The target was phosphoribosylglycinamide formyltransferase 1 from Bacteroidota.

Target sequence: MTTPIVLAVMLSGKGSNAKNLILRSIEESDLFIGLIVSTRPNEELEHFCRDRKIPFKCISPWDSFLALQFLQDHAVHYVILAGFLKKITPEILQAFPKRILNLHPSLLPKYGGKGMFGIHVHRKVLENRESESGITIHLVNEAYDEGKILAQFSCFVSPEDSAESLEKKIQQLEMAHFPEVVFRYCKASFKC

Starting binder sequence: SEFDGAEKPLRKIVEKAGKSPLYLFAKKQAKKRGVSEEKWKEFEEREETANIDEAFELFKKLLQ

Co-folded model of the target and the binder:
């Protein structure tokens, strides 16, 4: 039995990826989701976490120093961003070097940067008549979407796709691939 | 036992974060080892009101 790896998930949305990470982590023997931090109230996710004895914190309005305190108080080793819409600040970056992972709903470097989140990405993909789209899982450093890419997964974009249908295709990629990439990276890079 | 190697690191986490890391880790170890649902529920009930030292003793017994 090895030293347990503690993951936190930070989010701003409904938390479908956070729930998926929690559920998929059940099969992982050497890691667990030890903290969920939401930038907005989320009664459904809070109840989901309480049922599973996973600490849930809501920080609204967002306060990165309070978030860092919670991460440290919960002995977190890795921070997983999934639909997190606030900027990662220098104090959090410095506390978790190479231990902050992000999920972005495009094939970076395309459609990255400020303002490119959620359905806005999919609308832009369609406006530019792209034939493919996808997800990128990457490390976070000082700049948005510029950290080392850990993995990418693609899907076809049909001329008949709407922003909503493309979003569903992307969510299927996220649900299928995000947990495995996260868990593999954390286990491979963890040093006691 | 296999647990002995993880106890010190896990106690360090629990001292900072409270008992939830022990509960979460115990659930994973119980599943891995095929601990019965009945034995798990007994642990779960007794652990809820246990102090940290008692919780670790309950966890050790759960895995025996």
């Amino acid at each position: 039995m090895t030293t347990p790896i503690v993951l936190a998930v930070m989010l701003s949305g409904k938390g479908s990826n956070a729930k998926n990470l929690i559920l998929r982590s059940i099969e992982e023997s050497d890691l667990f989701i030890g903290l969920i931090v939401s930038t907005r109230p989320n009664e459904e996710l809070e109840h989901f976490c309480r049922d599973r004895k996973i600490p849930f914190k809501c920080i609204s309005p967002w306060d990165s120093f309070l978030a860092l305190q919670f991460l440290q108080d919960h002995a977190v080793h890795y921070v997983i961003l999934a639909g997190f819409l606030k900027k990662i600040t220098p104090e959090i970056l410095q506390a978790f070097p190479k231990r902050i992972l992000n999920l972005h709903p495009s094939l970076l470097p395309k459609y990255g940067g400020k303002g490119m989140f959620g359905i806005h990405v999919h609308r832009k993909v369609l406006e530019n008549r792209e034939s493919e789209s996808g997800i990128t899982i990457h490390l976070v450093n000082e700049a948005y979407d510029e950290g080392k890419i850990l993995a990418q997964f693609s899907c076809f974009v049909s001329p008949e796709d709407s922003a909503e249908s493309l979003e569903k295709k992307i969510q299927q990629l996220e649900m299928a691939h995000f947990p495995e990439v996260v868990f593999r990276y954390c286990k491979a890079s963890f040093k006691c | 036992s296999e647990f002995d190697g993880a106890e010190k690191p896990l106690r360090k986490i629990v001292e900072k974060a409270g008992k939830s890391p022990l509960y979460l880790f115990a659930k994973k170890q119980a599943k891995k080892r095929g601990v019965s649902e009945e034995k798990w529920k007994e642990f779960e009930e007794r652990e809820e009101t246990a102090n940290i030292d008692e919780a670790f003793e309950l966890f050790k017994k759960l895995l025996q």

All structures were predicted and all binding outcomes were inferred from them; nothing was measured.

## Variant 1: V14T

V14T replaced Val14, a residue in the binder's first helix with no consistent target contact. The mutation was predicted to compromise affinity severely, and the starting design remained the running best. The variant could not be placed reliably on the target. Contacts did not explain this, although a polar hydroxyl may have disturbed the binder's own packing.

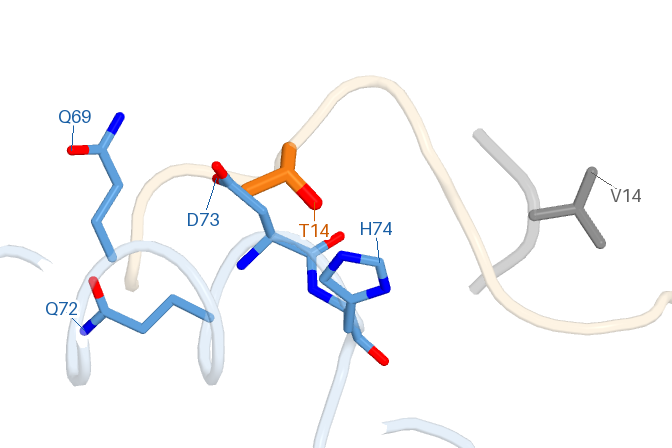
V14T overlaid on the earlier pose near target Gln69, Gln72, Asp73 and His74, with the old side chain gray, the new one orange and target residues blue. Only one of the repeated predictions is pictured each time, with dashes for its possible hydrogen bonds; the text counts only contacts that most of the models share.

## Variant 2: A17S

A17S changed binder Ala17, which rested against target His74 and formed a backbone hydrogen bond with target Asp73. Relative to the running best, predicted affinity was sharply lowered. No dependable binding mode emerged. Serine favors helices less than alanine does and may have unsettled this close approach.

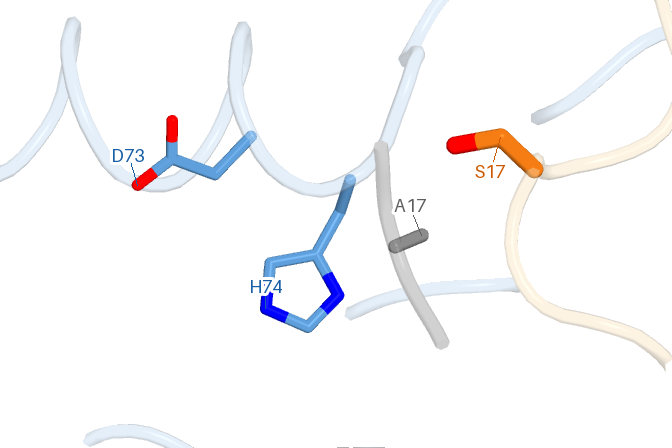
A17S overlaid on the earlier pose, with target Asp73 and His74.

## Variant 3: P21E

P21E altered Pro21 in the binder's second helix, which lay against target Phe32. In silico, the mutation greatly reduced affinity. The variant's position on the target was uncertain. A charged carboxylate is costly to bury and probably suited this nonpolar surface poorly.

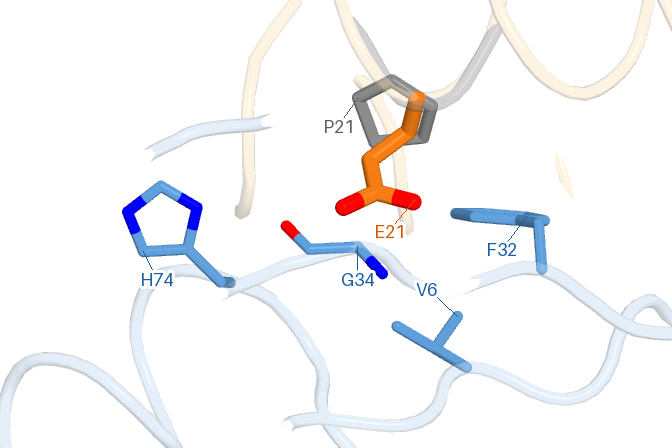
P21E overlaid on the earlier pose, with target Val6, Phe32, Gly34 and His74.

## Variant 4: L10I

L10I replaced Leu10 in the binder's first helix, which only grazed target Pro4. The mutation weakened predicted binding substantially. No reliable complex was obtained. So marginal a contact did not account for the loss, but isoleucine branches closer to the backbone and may have fitted the helix less well.

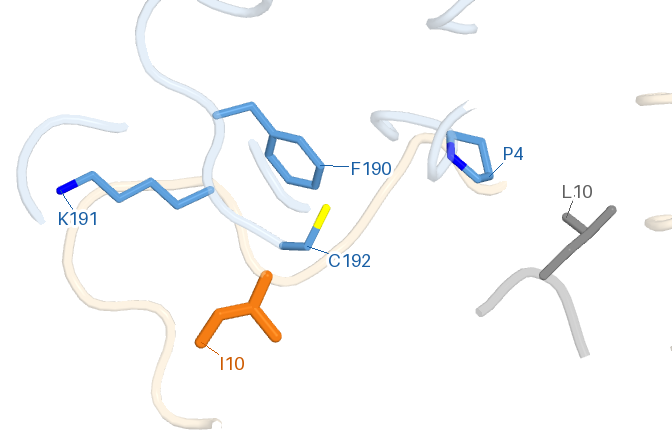
L10I overlaid on the earlier pose, with target Pro4, Phe190, Lys191 and Cys192.

## Variant 5: F3Q and L24K

F3Q changed a binder loop residue that touched target Met1, and L24K changed a second-helix residue that contacted target Phe32 and Ile54. Introduced into the running best, the pair produced a large loss in predicted binding. The binding mode was unresolved. Both mutations made hydrophobic contact residues polar, and either could have been responsible.

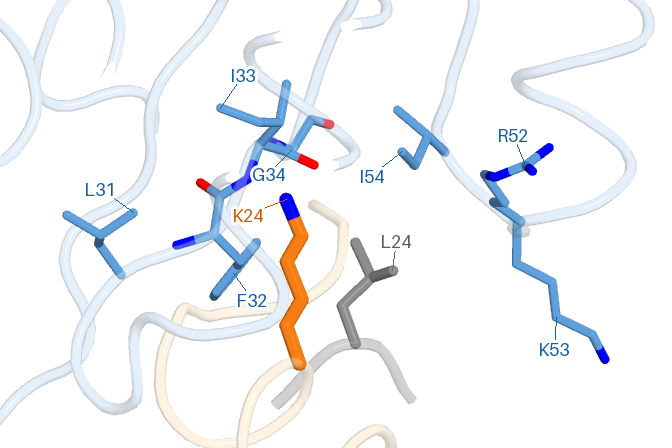
L24K overlaid on the earlier pose, with target residues including Phe32, Lys53 and Ile54.

## Variant 6: S20L and K32L

S20L and K32L both fell in the binder's second helix, where Ser20 contacted target Pro55 and Lys32 brushed target Ser29. Together, the mutations were predicted to compromise affinity. The variant had no well-defined placement. Leucine may have been too bulky at position 20 or too nonpolar at position 32, but the effects were not separated.

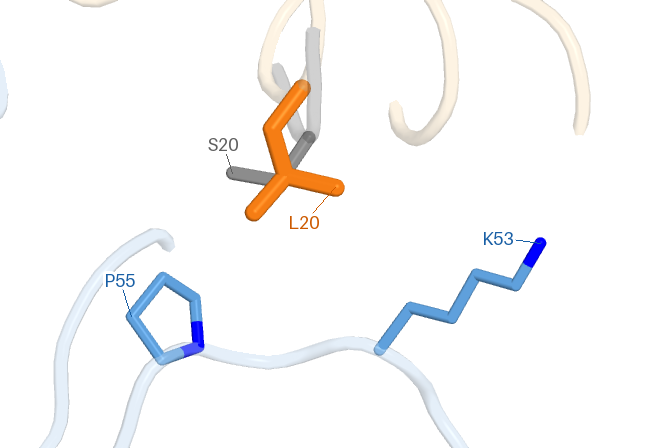
S20L with target Lys53 and Pro55.

## Variant 7: L24F and K28D

L24F replaced the binder leucine lying against target Phe32 and Ile54. K28D replaced a lysine that touched target Leu31 and Phe32 and hydrogen-bonded to the backbone of target Ser25, Glu28 and Leu31. Compared with the running best, predicted affinity was much lower. No trustworthy pose was found. The ring may have crowded position 24, or aspartate may have been too short to reach the target backbone.

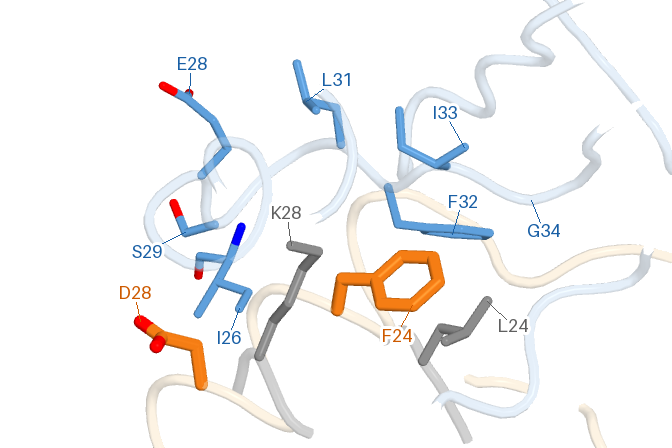
K28D and L24F overlaid on the earlier pose, with target residues including Glu28, Leu31 and Phe32.

## Variant 8: P21F

P21F substituted an aromatic ring for the binder proline that contacted target Phe32. In silico, the mutation raised affinity, and this variant became the running best.

Phe21 kept the Phe32 contact and also reached target Pro4 and Val6. Binder Ile13 gained a contact with target Pro4, and binder Lys28 with target Ile26. Binder Ser20, Leu24 and Lys31 lost their contacts with target Pro55, Phe32 and Ile26, respectively. Given the result with glutamate at this position, the gain probably came from fuller coverage of a hydrophobic patch rather than simply from removing proline.

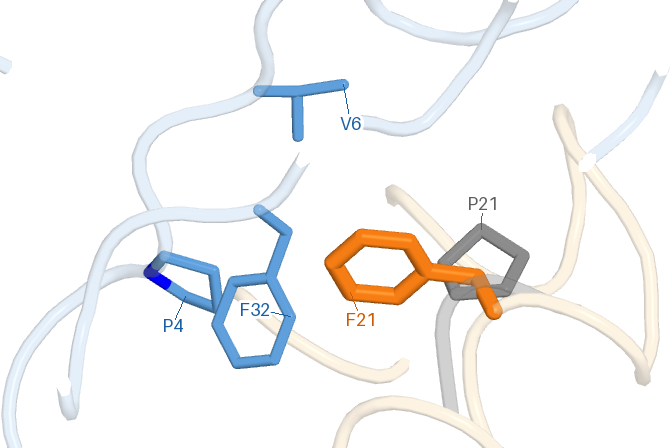
P21F with target Pro4, Val6 and Phe32.

## Variant 9: F3A and F25M

F3A and F25M removed aromatic rings from the binder: Phe3 touched target Met1, while Phe25 in the second helix touched target Met1, Pro4 and Phe32. The pair markedly weakened predicted binding and was not retained. The complex could not be modelled with confidence. The loss may have reflected reduced cover of Met1 or the flexibility of methionine at position 25.

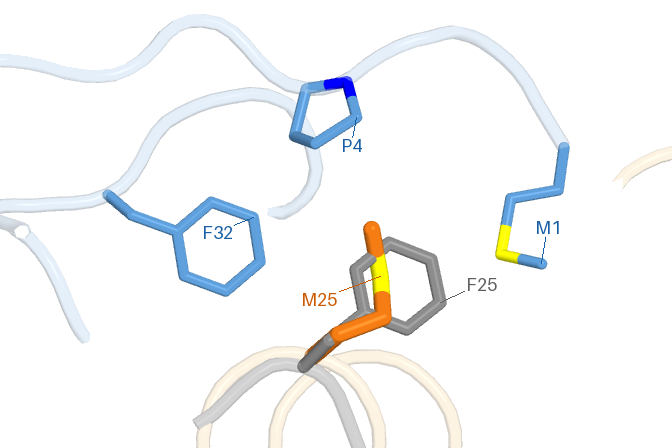
F25M with target Met1, Pro4 and Phe32.

## Variant 10: P9V

P9V changed Pro9 in the binder's first helix, which sat against target Thr3. Introduced into the running best, it produced a large loss in predicted binding. Val9 still touched Thr3, but binder Leu24 lost contact with target Ile54. These small differences explained little, though proline may have helped set the geometry of the helix.

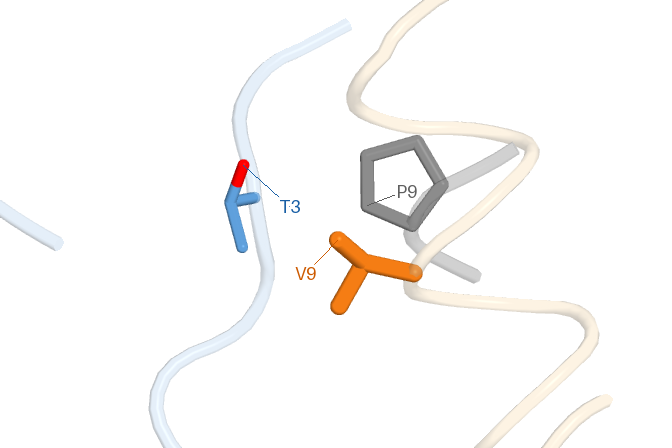
P9V with target Thr3.

## Variant 11: F25L and K28E

F25L replaced the binder ring that contacted target Met1, Pro4 and Phe32. K28E reversed the charge of a residue that touched target Ile26 and Phe32 and hydrogen-bonded to the backbone of target Ser25, Glu28 and Leu31. The mutations were predicted to boost affinity greatly, and both joined P21F in the running best.

The binder shifted on the target. Leu25 retained Pro4 and Phe32 but no longer touched Met1. Binder Glu28 contacted target Pro4 and Asp30 and hydrogen-bonded to the Asp30 backbone, despite the proximity of like charges. Binder Lys16, Phe21 and Leu24 gained contacts with target Asp73, Ala75 and Phe32, respectively, while binder Ala6, Pro9 and Ile13 lost theirs with target Met1, Thr3 and Pro4.

The smaller leucine may have let the second helix settle around Phe32, with glutamate reaching a backbone partner that the shorter aspartate could not. Neither mutation was tested alone, so the credit could not be divided.

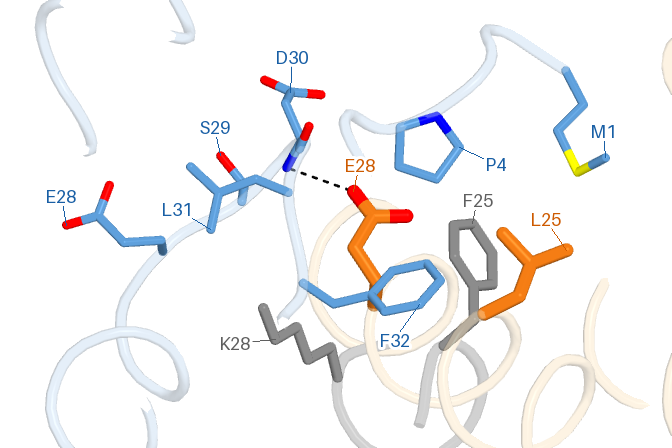
K28E and F25L with target residues including Met1, Pro4, Asp30 and Phe32.

## Variant 12: K16E and S20N

K16E altered the binder lysine resting on target Asp73, and S20N altered a serine that only skimmed target Lys53 and Pro55. Relative to the running best, predicted affinity fell steeply. No reliable placement was obtained. Glutamate may have been repelled by Asp73, although asparagine, like leucine earlier, might also have been too large for position 20.

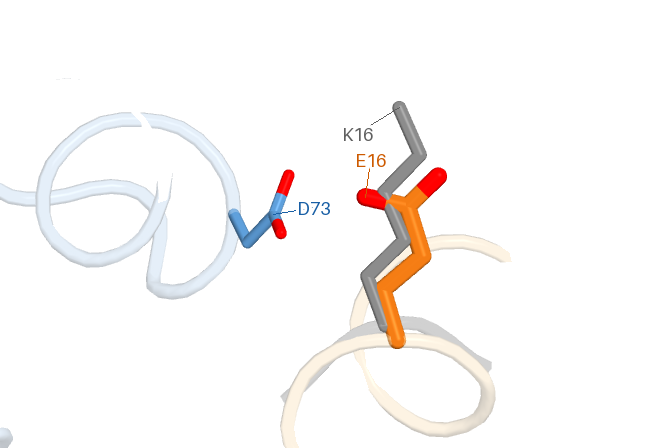
K16E overlaid on the earlier pose, with target Asp73.

## Variant 13: D4E and I13M

D4E lengthened a binder loop residue with no consistent target contact, and I13M replaced the first-helix isoleucine that touched target Ala75. In silico, the pair lowered affinity substantially. The binding mode was uncertain. The longer, more flexible methionine may have fitted poorly against Ala75, but an effect of D4E could not be excluded.

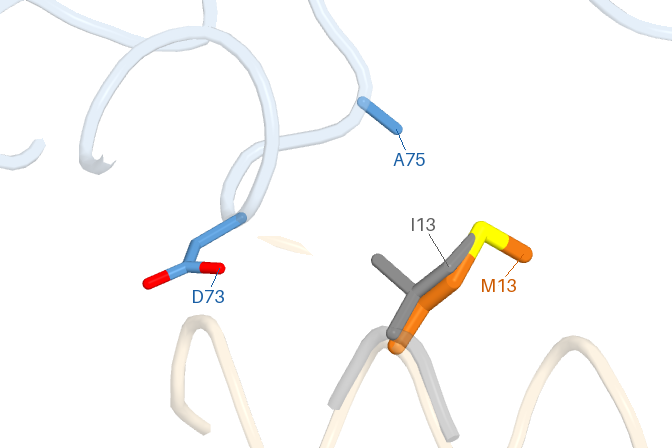
I13M overlaid on the earlier pose, with target Asp73 and Ala75.

## Variant 14: I13M and L25Y

I13M, at the binder's contact with target Ala75, was next combined with L25Y, at its contact with target Pro4 and Phe32. The combination greatly weakened predicted binding. No dependable complex emerged. The recurrence of I13M in a poor variant suggested a preference for isoleucine, although tyrosine also brought bulk and a hydroxyl to a nonpolar site.

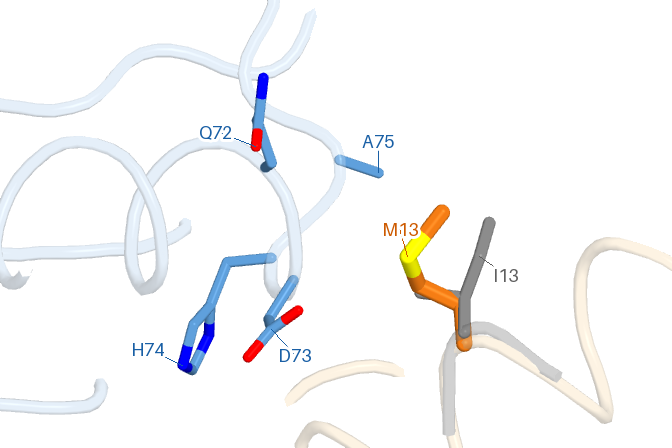
I13M overlaid on the earlier pose, with target Gln72, Asp73, His74 and Ala75.

## Variant 15: L25Y and K61R

L25Y again replaced the binder leucine against target Pro4 and Phe32, this time with K61R, at a fourth-helix position lacking any consistent target contact. Introduced into the running best, the pair produced a large loss in predicted binding. The variant's placement was unresolved. Because K61R was conservative and made at a non-contacting position, tyrosine was the likelier cause, perhaps by crowding the shifted interface.

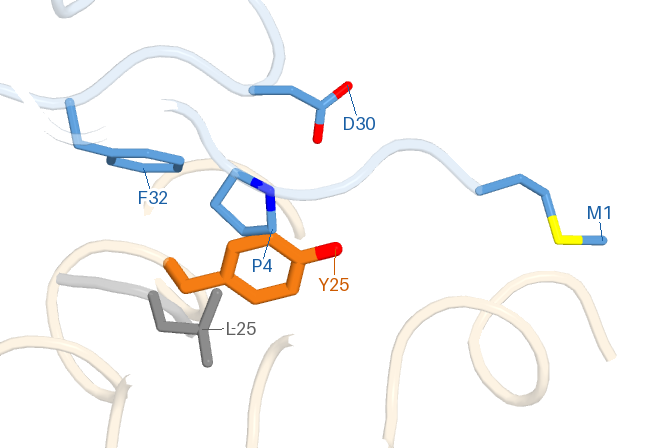
L25Y with target Met1, Pro4, Asp30 and Phe32.

## Variant 16: G5P

G5P replaced Gly5, a binder loop residue that made no lasting contact with the target. The mutation was predicted to compromise affinity severely and was not retained. No well-defined pose was obtained. Contacts offered no explanation, but proline restricts the backbone and may have distorted the loop that approached target Met1.

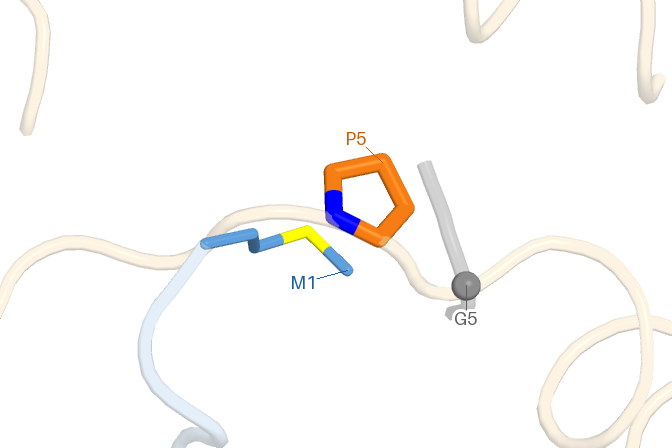
G5P overlaid on the earlier pose, with target Met1.

## Final design and target preferences

The overall best design was variant 11, carrying P21F, F25L and K28E. Its predicted binding was far stronger than that of the starting design, and its interface was modelled with confidence.

Final binder sequence: SEFDGAEKPLRKIVEKAGKSFLYLLAKEQAKKRGVSEEKWKEFEEREETANIDEAFELFKKLLQ

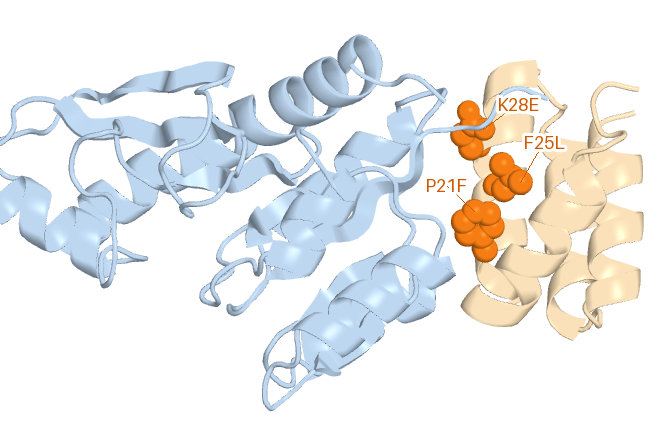
The final complex, with the target pale blue, the binder pale orange and the side chains that differ from the start as orange spheres.

The predictions favored a hydrophobic cluster on the binder's second helix, centered on target Phe32. It comprised an aromatic ring at position 21, reaching target Val6 and Ala75, and leucines at positions 24 and 25, reaching target Ile54 and Pro4. Glutamate at position 28, favored together with Leu25, bonded to the target's Asp30 backbone. On the first helix, the preferred design kept Ile13 against target Ala75, Lys16 against Asp73 and the small Ala17 against His74.

Largely polar contacts bordered this core, though most were not tested individually. Binder Lys31 hydrogen-bonded to the backbone of target Ile26 and Glu27, and binder Lys32 formed a hydrogen bond with target Thr2 and a salt bridge with Asp30. Target Lys53 contacted binder Tyr23 and formed salt bridges with binder Glu47 and Glu48, while binder Glu2, Gln29 and Phe59 surrounded target Met1.

The predictions disfavored glutamate at binder position 21 and serine at 17. On the weaker evidence of paired mutations, they also disfavored methionine at 13, glutamate at 16, larger residues at 20, lysine or phenylalanine at 24, methionine or tyrosine at 25, and aspartate at 28. They favored leaving Gly5, Pro9, Leu10 and Val14 unchanged, even though these binder residues made little or no contact with the target.